# A nanobody against a bacterial YdhG-like domain: what each replacement did

The target is the YdhG-like domain-containing protein from Bacteria, and the sequence below may be only one domain of it.

Target sequence: MNPAEAYILKQPEPYKSILLQLQAIVEAVAPDSELLYKWRIPFYYCNGIPLCFLNQSKDYVDLAFWHFDKMDQFTEHFTDAKRKSIRSLRYKSVEDIKDEVVVYVLEKQLEINTNPFKLILKPKKPRT

The binder is a nanobody, a single antibody domain that usually grips its target through three loops, CDR1 to CDR3.

Starting nanobody: EVQLVESGGGLVQPGGSLRLSCAASGFTFSVIYSAWFRQAPGKEREGVSGILLKNGITYYADSVKGRFTISSDNAKNTVYLQMNSLRPEDTAVYYCARPGELLSPYDNPFNLGYWGKGTLVTVSS

Predicted structure:
């Protein structure tokens, strides 16, 4: 059994059902993605680049992602991450999941994973 | 110690060619991609080209498409930038760059953690 899938199946309800629904959406939007178990949580990769990760905490599940500055829809659904470079969609029940919001976020992340150099090659401040 | 060392810069006339090399050493982690940047005096450092090291997918800034070619020799840990049909506006210090090691889920995979010291390319008649 894939350790990431084992992580999902071991979570108590409602978090197991939340994770399973999010997993189904990720795999539908990004069928070529690879599910790995990294730092004790499920990670999805495309082209060797992280796409998103799933994390169960005390009373919620996060779907987390790195690139959000090009997203101009559904931004009210994002929760602030402790880190400046990460945002998440946070759910406490299956009924809170809005499939169209999840699909939008994943499609935007997948655009970056398909052609990451538009982001990577942005102008940088001079180094000394 | 991790190092990126560029070479192959020099003075060339417009229409000429140069091949830059970026030799990498000391990386103890799997590296996903490499990129070339350039910086002309008084300007911000701009991206030129990138390559995904595992599958060879490449990208070029519009200003260099059709003239520059990025390639890699993974056995030698070396990335190349073949620059053809050079123009005066290509004059810059060229840097290669690679991502830092991902040590936690919070590390941004798109941040460049390692930079070479650069190699000067001058295109002048």
């Amino acid at each position: 059994m894939n350790p990431a899938e084992a992580y999902i199946l071991k979570q108590p309800e409602p978090y197991k059902s939340i994770l399973l629904q999010l997993q189904a959406i990720v795999e539908a939007v990004a069928p070529d993605s690879e599910l790995l178990y990294k730092w004790r949580i499920p990670f999805y990769y495309c082209n060797g680049i992280p796409l998103c990760f799933l994390n169960q905490s005390k009373d919620y599940v996060d779907l987390a992602f790195w690139h959000f500055d090009k997203m101009d829809q559904f931004t009210e659904h994002f929760t602030d991450a402790k880190r400046k470079s990460i945002r998440s969609l946070r759910y406490k029940s299956v009924e809170d999941i809005k499939d169209e919001v999840v699909v939008y976020v994943l499609e935007k992340q997948l655009e970056i994973n398909t052609n990451p150099f538009k982001l990577i090659l942005k102008p940088k401040k001079p180094r000394t | 110690e991790v190092q990126l060392v560029e070479s192959g810069g020099g003075l060339v006339q417009p229409g000429g060619s140069l091949r830059l090399s970026c030799a990498a050493s000391g990386f103890t982690f799997s590296v996903i991609y490499s990129a070339w940047f350039r910086q002309a005096p008084g300007k911000e450092r701009e991206g030129v080209s990138g390559i995904l090291l595992k599958n060879g997918i490449t990208y070029y800034a519009d200003s260099v498409k059709g003239r520059f070619t990025i390639s890699s020799d993974n056995a030698k840990n070396t990335v190349y930038l073949q620059m053809n049909s050079l123009r005066p506006e290509d004059t810059a210090v060229y840097y290669c760059a690679r991502p830092g090691e991902l040590l936690s889920p919070y590390d941004n995979p798109f941040n460049l953690g390692y930079w070479g010291k650069g190699t000067l390319v001058t295109v002048s008649s």

Residues are numbered sequentially along each chain as shown, not by an antibody scheme. Structures and outcomes alike are computed, not measured, and the predicted effects on binding may be mistaken.

In the starting model, CDR3 carries much of the contact. Its Pro105 sits among the target's Trp39, Ile41, Phe43 and Phe53, while its Phe110 reaches Ile49, Ile112, Pro116 and Ile120. Tyr33 of CDR1 and Leu52 and Tyr59 of CDR2 cover the target helix around Phe117. Several framework residues touch the target's tail near Lys124. The starting design is the first incumbent.

## Trial 1: L103P

Leu103 lies in CDR3, where its backbone hydrogen-bonded to the target's Trp39. The replacement was proline. It is predicted to be strongly damaging, and the incumbent stayed. In the model, Pro103 only grazed Trp39 and the hydrogen bond was gone. The likely reason is that proline changes the backbone itself, which was the part of Leu103 doing the work.

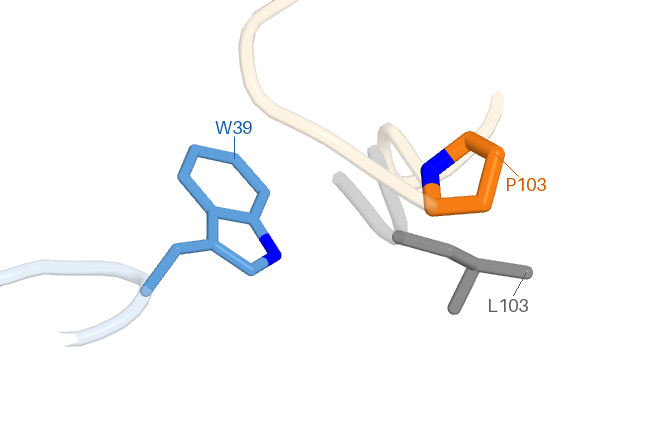
Close-up of L103P, with the old side chain in gray, the new one in orange and the target's Trp39 in blue. The close-ups each come from a single predicted structure, whose polar contacts are dashed; the discussion ignores those that don't recur across predictions.

## Trial 2: G50K

Gly50, in CDR2, came only lightly against the target's Phe117 and Leu121. Lysine took its place. Predicted binding is much weaker, so the incumbent was kept. Lys50 lay against the target's Pro116 and Phe117, but the whole binder shifted, and Tyr33 lost its contacts with Phe117 and Ile120. Probably a long side chain needs more room than glycine had left there.

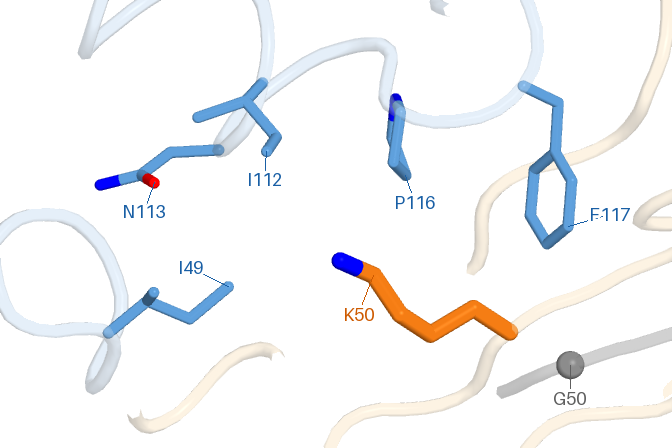
Close-up of G50K with the target's Ile49, Ile112, Asn113, Pro116 and Phe117.

## Trial 3: S104E

Ser104 of CDR3 sat at the edge of the target's Trp39, with little contact. The replacement, glutamate, brings a negative charge. The variant scores far below the incumbent, which remained in place. Yet Glu104 formed a salt bridge with the target's Arg83, an apparently favorable pairing of opposite charges. The contacts do not explain the large loss; a new salt bridge is no guarantee of a better predicted interface.

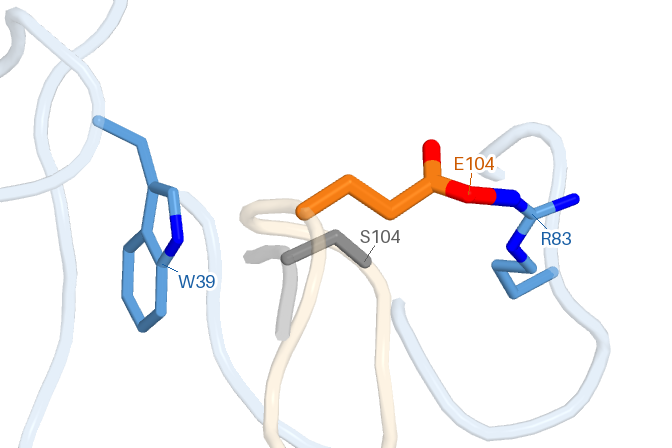
Close-up of S104E with the target's Trp39 and Arg83.

## Trial 4: K54R/N108D

Two replacements came together. Lys54 in CDR2 had no steady contact with the target, and Asn108 in CDR3 only brushed Trp66 and Ser85. The pair is predicted to be advantageous, by a plain margin, and both were carried forward in a new incumbent. Arg54 came near the target's Asn47 and Gly48, while Asp108 hydrogen-bonded to His67. An acidic group beside a histidine is a plausible source of the gain, but the two replacements were never separated.

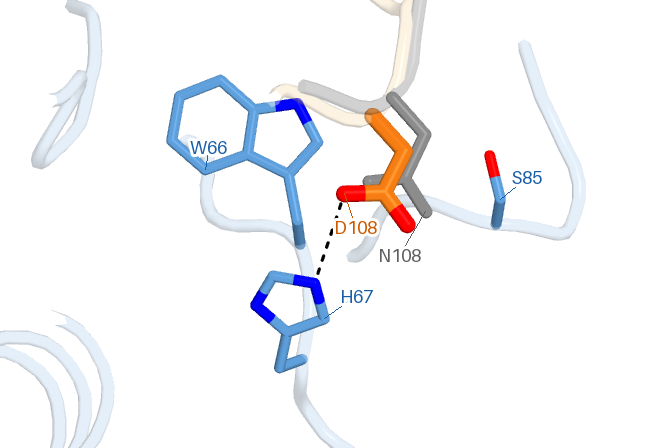
Close-up of N108D with the target's Trp66, His67 and Ser85.

## Trial 5: F110S

Phe110, in CDR3, was packed among the target's Ile49, His67, Ile112, Asn113, Pro116 and Ile120. Serine replaced it. This is predicted to weaken binding greatly, and the incumbent did not change. Ser110 kept only a contact with Leu119, and the binder shifted on the target. The simplest inference is that a small polar side chain cannot fill a largely greasy site that a large aromatic ring had occupied.

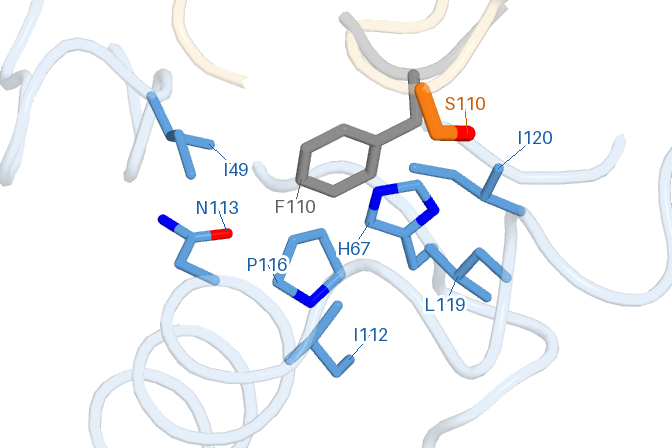
Close-up of F110S with the target's Ile49, His67, Ile112, Asn113, Pro116, Leu119 and Ile120.

## Trial 6: Y59F/S104R

Tyr59 of CDR2 rested on the target's Phe117, Lys118 and Leu121, and Ser104 of CDR3 lightly met Trp39. Phenylalanine and arginine replaced them. Together they score far below the incumbent, which was retained. Phe59 slid toward Thr114, Asn115 and Pro116, keeping Phe117 but losing Lys118 and Leu121; Arg104 gained nothing firm. The binder also moved. Loss of tyrosine's polar hydroxyl may have contributed, though the pair cannot show which replacement did the harm.

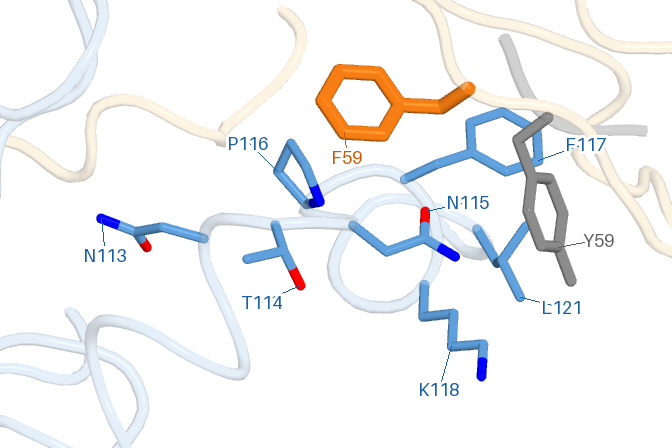
Close-up of Y59F with the target's Asn113, Thr114, Asn115, Pro116, Phe117, Lys118 and Leu121.

## Trial 7: G50W/L103I

Here Gly50, lightly placed against the target's Phe117 and Leu121, became tryptophan, and Leu103, backbone-bonded to Trp39, became isoleucine. The combination is predicted to be severely damaging, and the incumbent held. Trp50 gained contacts with Ile49, Pro116 and Phe117, and Ile103 kept the backbone hydrogen bond. Even so, the binder shifted and Tyr33 lost Phe117. Bulk at position 50 is again a reasonable suspect, but L103I was not isolated.

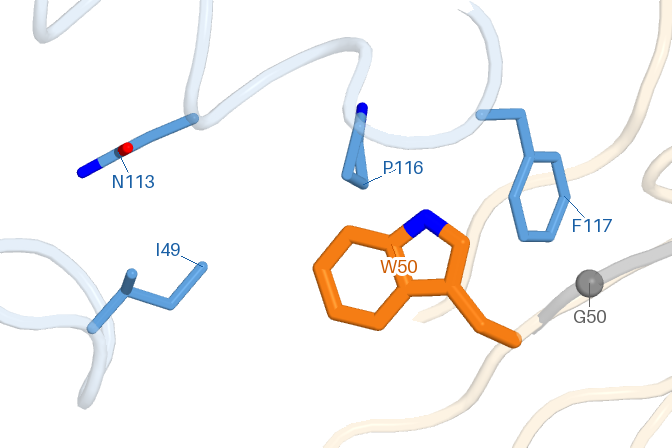
Close-up of G50W with the target's Ile49, Asn113, Pro116 and Phe117.

## Trial 8: L103P

The proline replacement from the first trial returned, now beside Arg54 and Asp108. Leu103 still made its backbone hydrogen bond to the target's Trp39. Predicted binding is weaker than the incumbent's, by a plain rather than a large margin, and proline was not adopted. Pro103 again just skimmed Trp39 without the hydrogen bond. The same inference serves: proline disturbs a backbone contact that this part of CDR3 relies on.

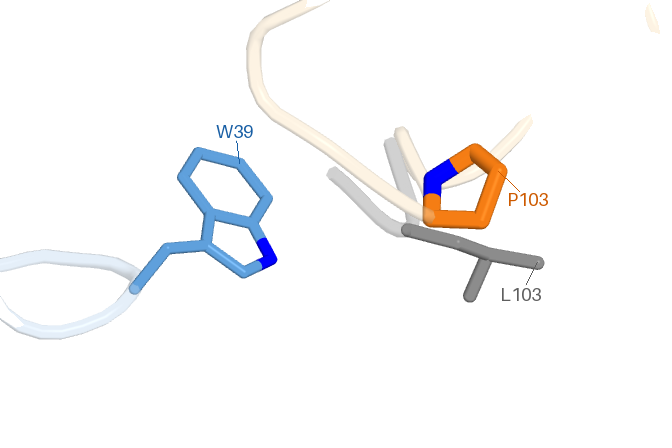
Close-up of L103P in the later incumbent, with the target's Trp39.

## Trial 9: L52R/D107F

Leu52 in CDR2 packed on the target's Ile49, Pro116 and Phe117, while Asp107 in CDR3 made a backbone hydrogen bond to Trp66. They became arginine and phenylalanine. The double variant is predicted to weaken binding greatly, leaving the incumbent as it was. Arg52 hydrogen-bonded to the backbone of Asn47 and Asn113 and kept Phe117, but lost Ile49 and Pro116. Phe107 retained its backbone bond. Trading a greasy contact for a charged one may have cost more than it returned, though either replacement could be responsible.

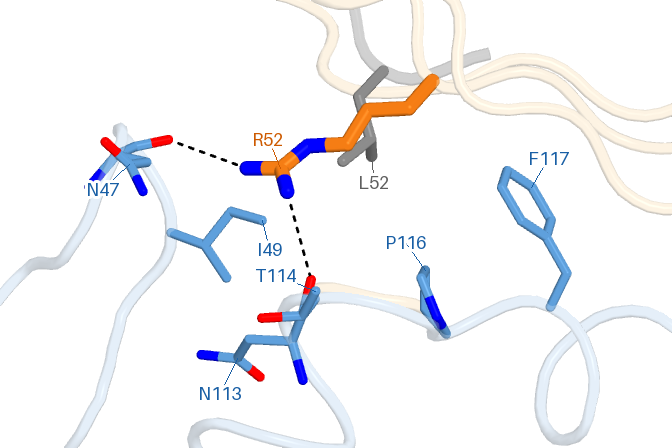
Close-up of L52R with the target's Asn47, Ile49, Asn113, Thr114, Pro116 and Phe117.

## Trial 10: L102R

Leu102, near the start of the CDR3 contacts, packed on the target's Trp39. Arginine replaced it. The change is predicted to strengthen binding, clearly though not dramatically, and Arg102 was carried into the new incumbent. It still packed on Trp39. A plausible reason is that arginine's long, positively charged side chain can lie against an aromatic ring while remaining comfortable near water.

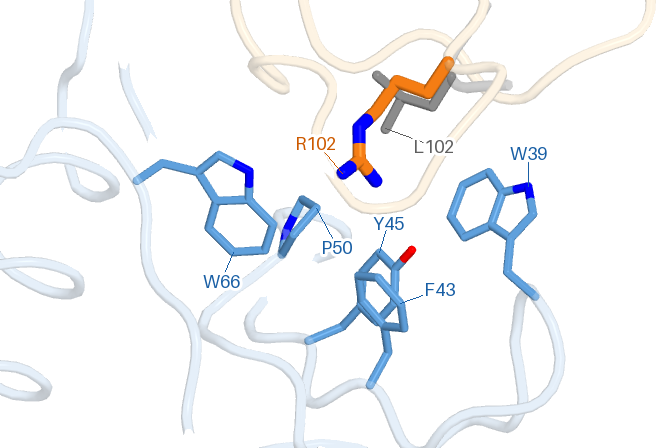
Close-up of L102R with the target's Trp39, Phe43, Tyr45, Pro50 and Trp66.

## Trial 11: R102G

The same position changed again, with Arg102, packed on the target's Trp39, giving way to glycine. The variant scores far below the incumbent, and Arg102 stayed. Gly102 had only marginal contact with Trp39, and several contacts in CDR1 and CDR2 were lost too. Glycine has no side chain with which to cover the tryptophan, which probably accounts for at least part of the drop.

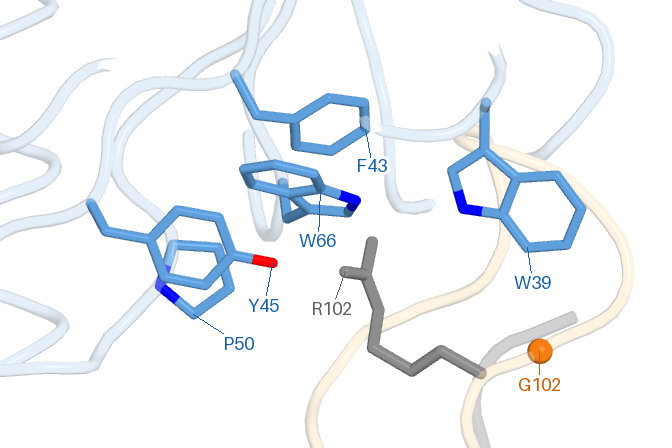
Close-up of R102G with the target's Trp39, Phe43, Tyr45, Pro50 and Trp66.

## Trial 12: Y33R/G50L

Tyr33 of CDR1 packed on the target's Phe117 and Ile120, while Gly50 of CDR2 touched Phe117 and Leu121 only lightly. Arginine and leucine replaced them. The pair is predicted to be highly damaging, and neither was kept. Arg33 had no steady contact with the target, whereas Leu50 packed on Pro116 and Phe117 as the binder shifted. Losing an aromatic side chain from a greasy patch is a likely cost, but the crowding suspected with other residues at position 50 could matter as well.

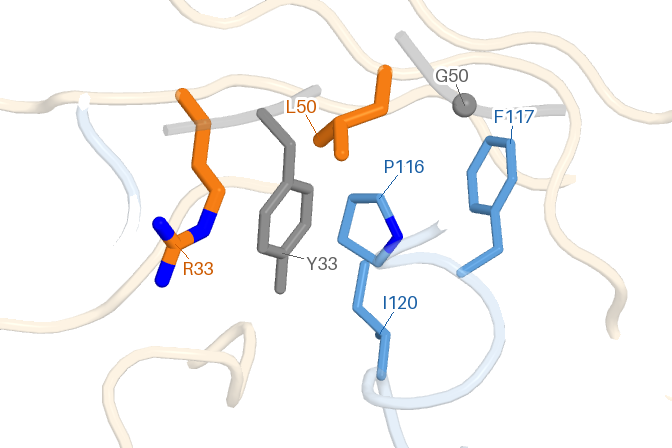
Close-up of G50L and Y33R with the target's Pro116, Phe117 and Ile120.

## Trial 13: Y33G/S104A

Tyr33, still on the target's Phe117 and Ile120, became glycine, and Ser104, at the margin of Trp39, became alanine. Predicted binding is far weaker, and the incumbent survived. Gly33 was left with a faint contact to Phe117, while Ala104 touched Trp39 about as little as serine had. The lost aromatic ring is the more visible change, although the pair does not prove it was the cause.

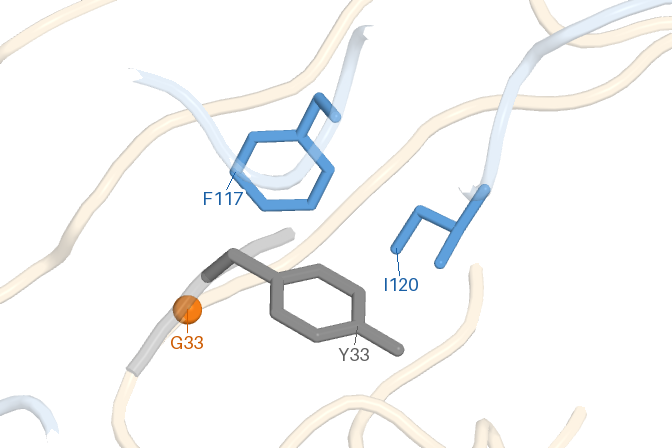
Close-up of Y33G with the target's Phe117 and Ile120.

## Trial 14: L103S/N111G

Leu103 held the target's Trp39 through its backbone, and Asn111, later in CDR3, hydrogen-bonded to Lys124. Serine and glycine replaced them. The pair scores above the incumbent by a plain margin, and both were carried forward. Ser103 preserved the backbone hydrogen bond, while Gly111 had no steady contact. Serine's small polar side chain may suit position 103, but the contacts do not explain the gain or divide it between the two.

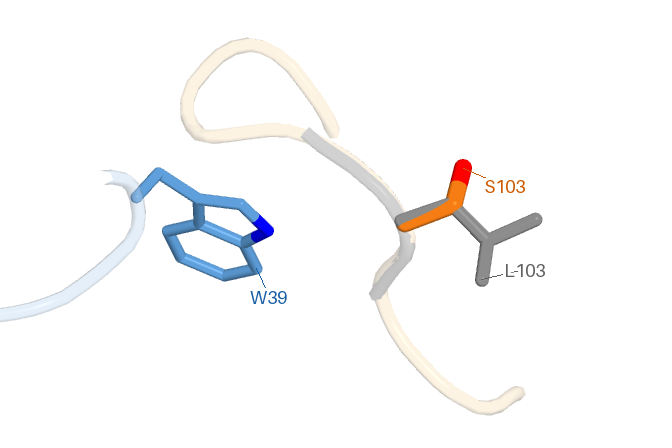
Close-up of L103S with the target's Trp39.

## Trial 15: R102L/G111S

Arg102 packed on the target's Trp39, and Gly111 made no steady contact. They became leucine and serine. The double variant is predicted to be damaging, to a plain degree, and the incumbent was unchanged. Leu102 still packed on Trp39, and Ser111 remained without a steady contact, but Pro105 lost its backbone hydrogen bond to Trp66. Loss of arginine's charge is a possible reason, with the contribution of G111S unresolved.

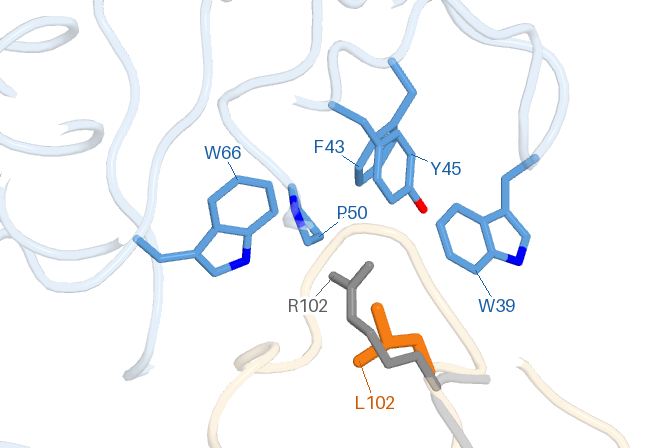
Close-up of R102L with the target's Trp39, Phe43, Tyr45, Pro50 and Trp66.

## The final design

The best design overall is the incumbent from Trial 14, carrying K54R/L102R/L103S/N108D/N111G. It is predicted to bind far better than the starting nanobody, and its modelled interface is confident.

Final nanobody: EVQLVESGGGLVQPGGSLRLSCAASGFTFSVIYSAWFRQAPGKEREGVSGILLRNGITYYADSVKGRFTISSDNAKNTVYLQMNSLRPEDTAVYYCARPGERSSPYDDPFGLGYWGKGTLVTVSS

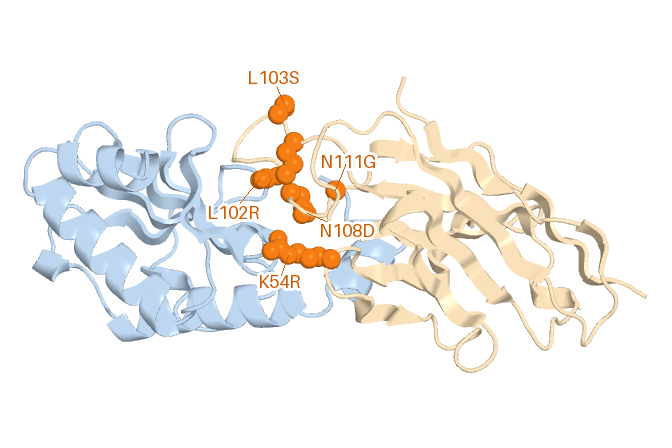
The whole final complex, with the target in pale blue, the binder in pale orange and the side chains that differ from the start as orange spheres.

## What this target wants from a binder

The predictions favor a CDR3 that fills the greasy surface between the target's strands and helices. Position 110 wants a large aromatic side chain, since serine alone brought a large predicted loss. Position 102 favors arginine against Trp39: glycine fared far worse, and leucine trailed in both comparisons, once alongside G111S. At 103, the backbone hydrogen bond to Trp39 matters more clearly than the side chain. Serine kept it in a favorable pair, while proline lost it and fared worse twice. Aspartate at 108 is promising beside His67, but it arrived with K54R.

On the helix side, the predictions favor keeping tyrosine at 33 and 59 and leucine at 52, though every replacement there came in a pair. Glycine is the safer choice at 50: lysine fared badly alone, and tryptophan and leucine did so in pairs, despite all three gaining contacts. Serine at 104 is also best left alone, as glutamate scored far lower by itself even with a salt bridge. What to avoid, then, is bulk at 50, proline at 103, a small side chain at 110, and the assumption that an added contact will improve the predicted binding.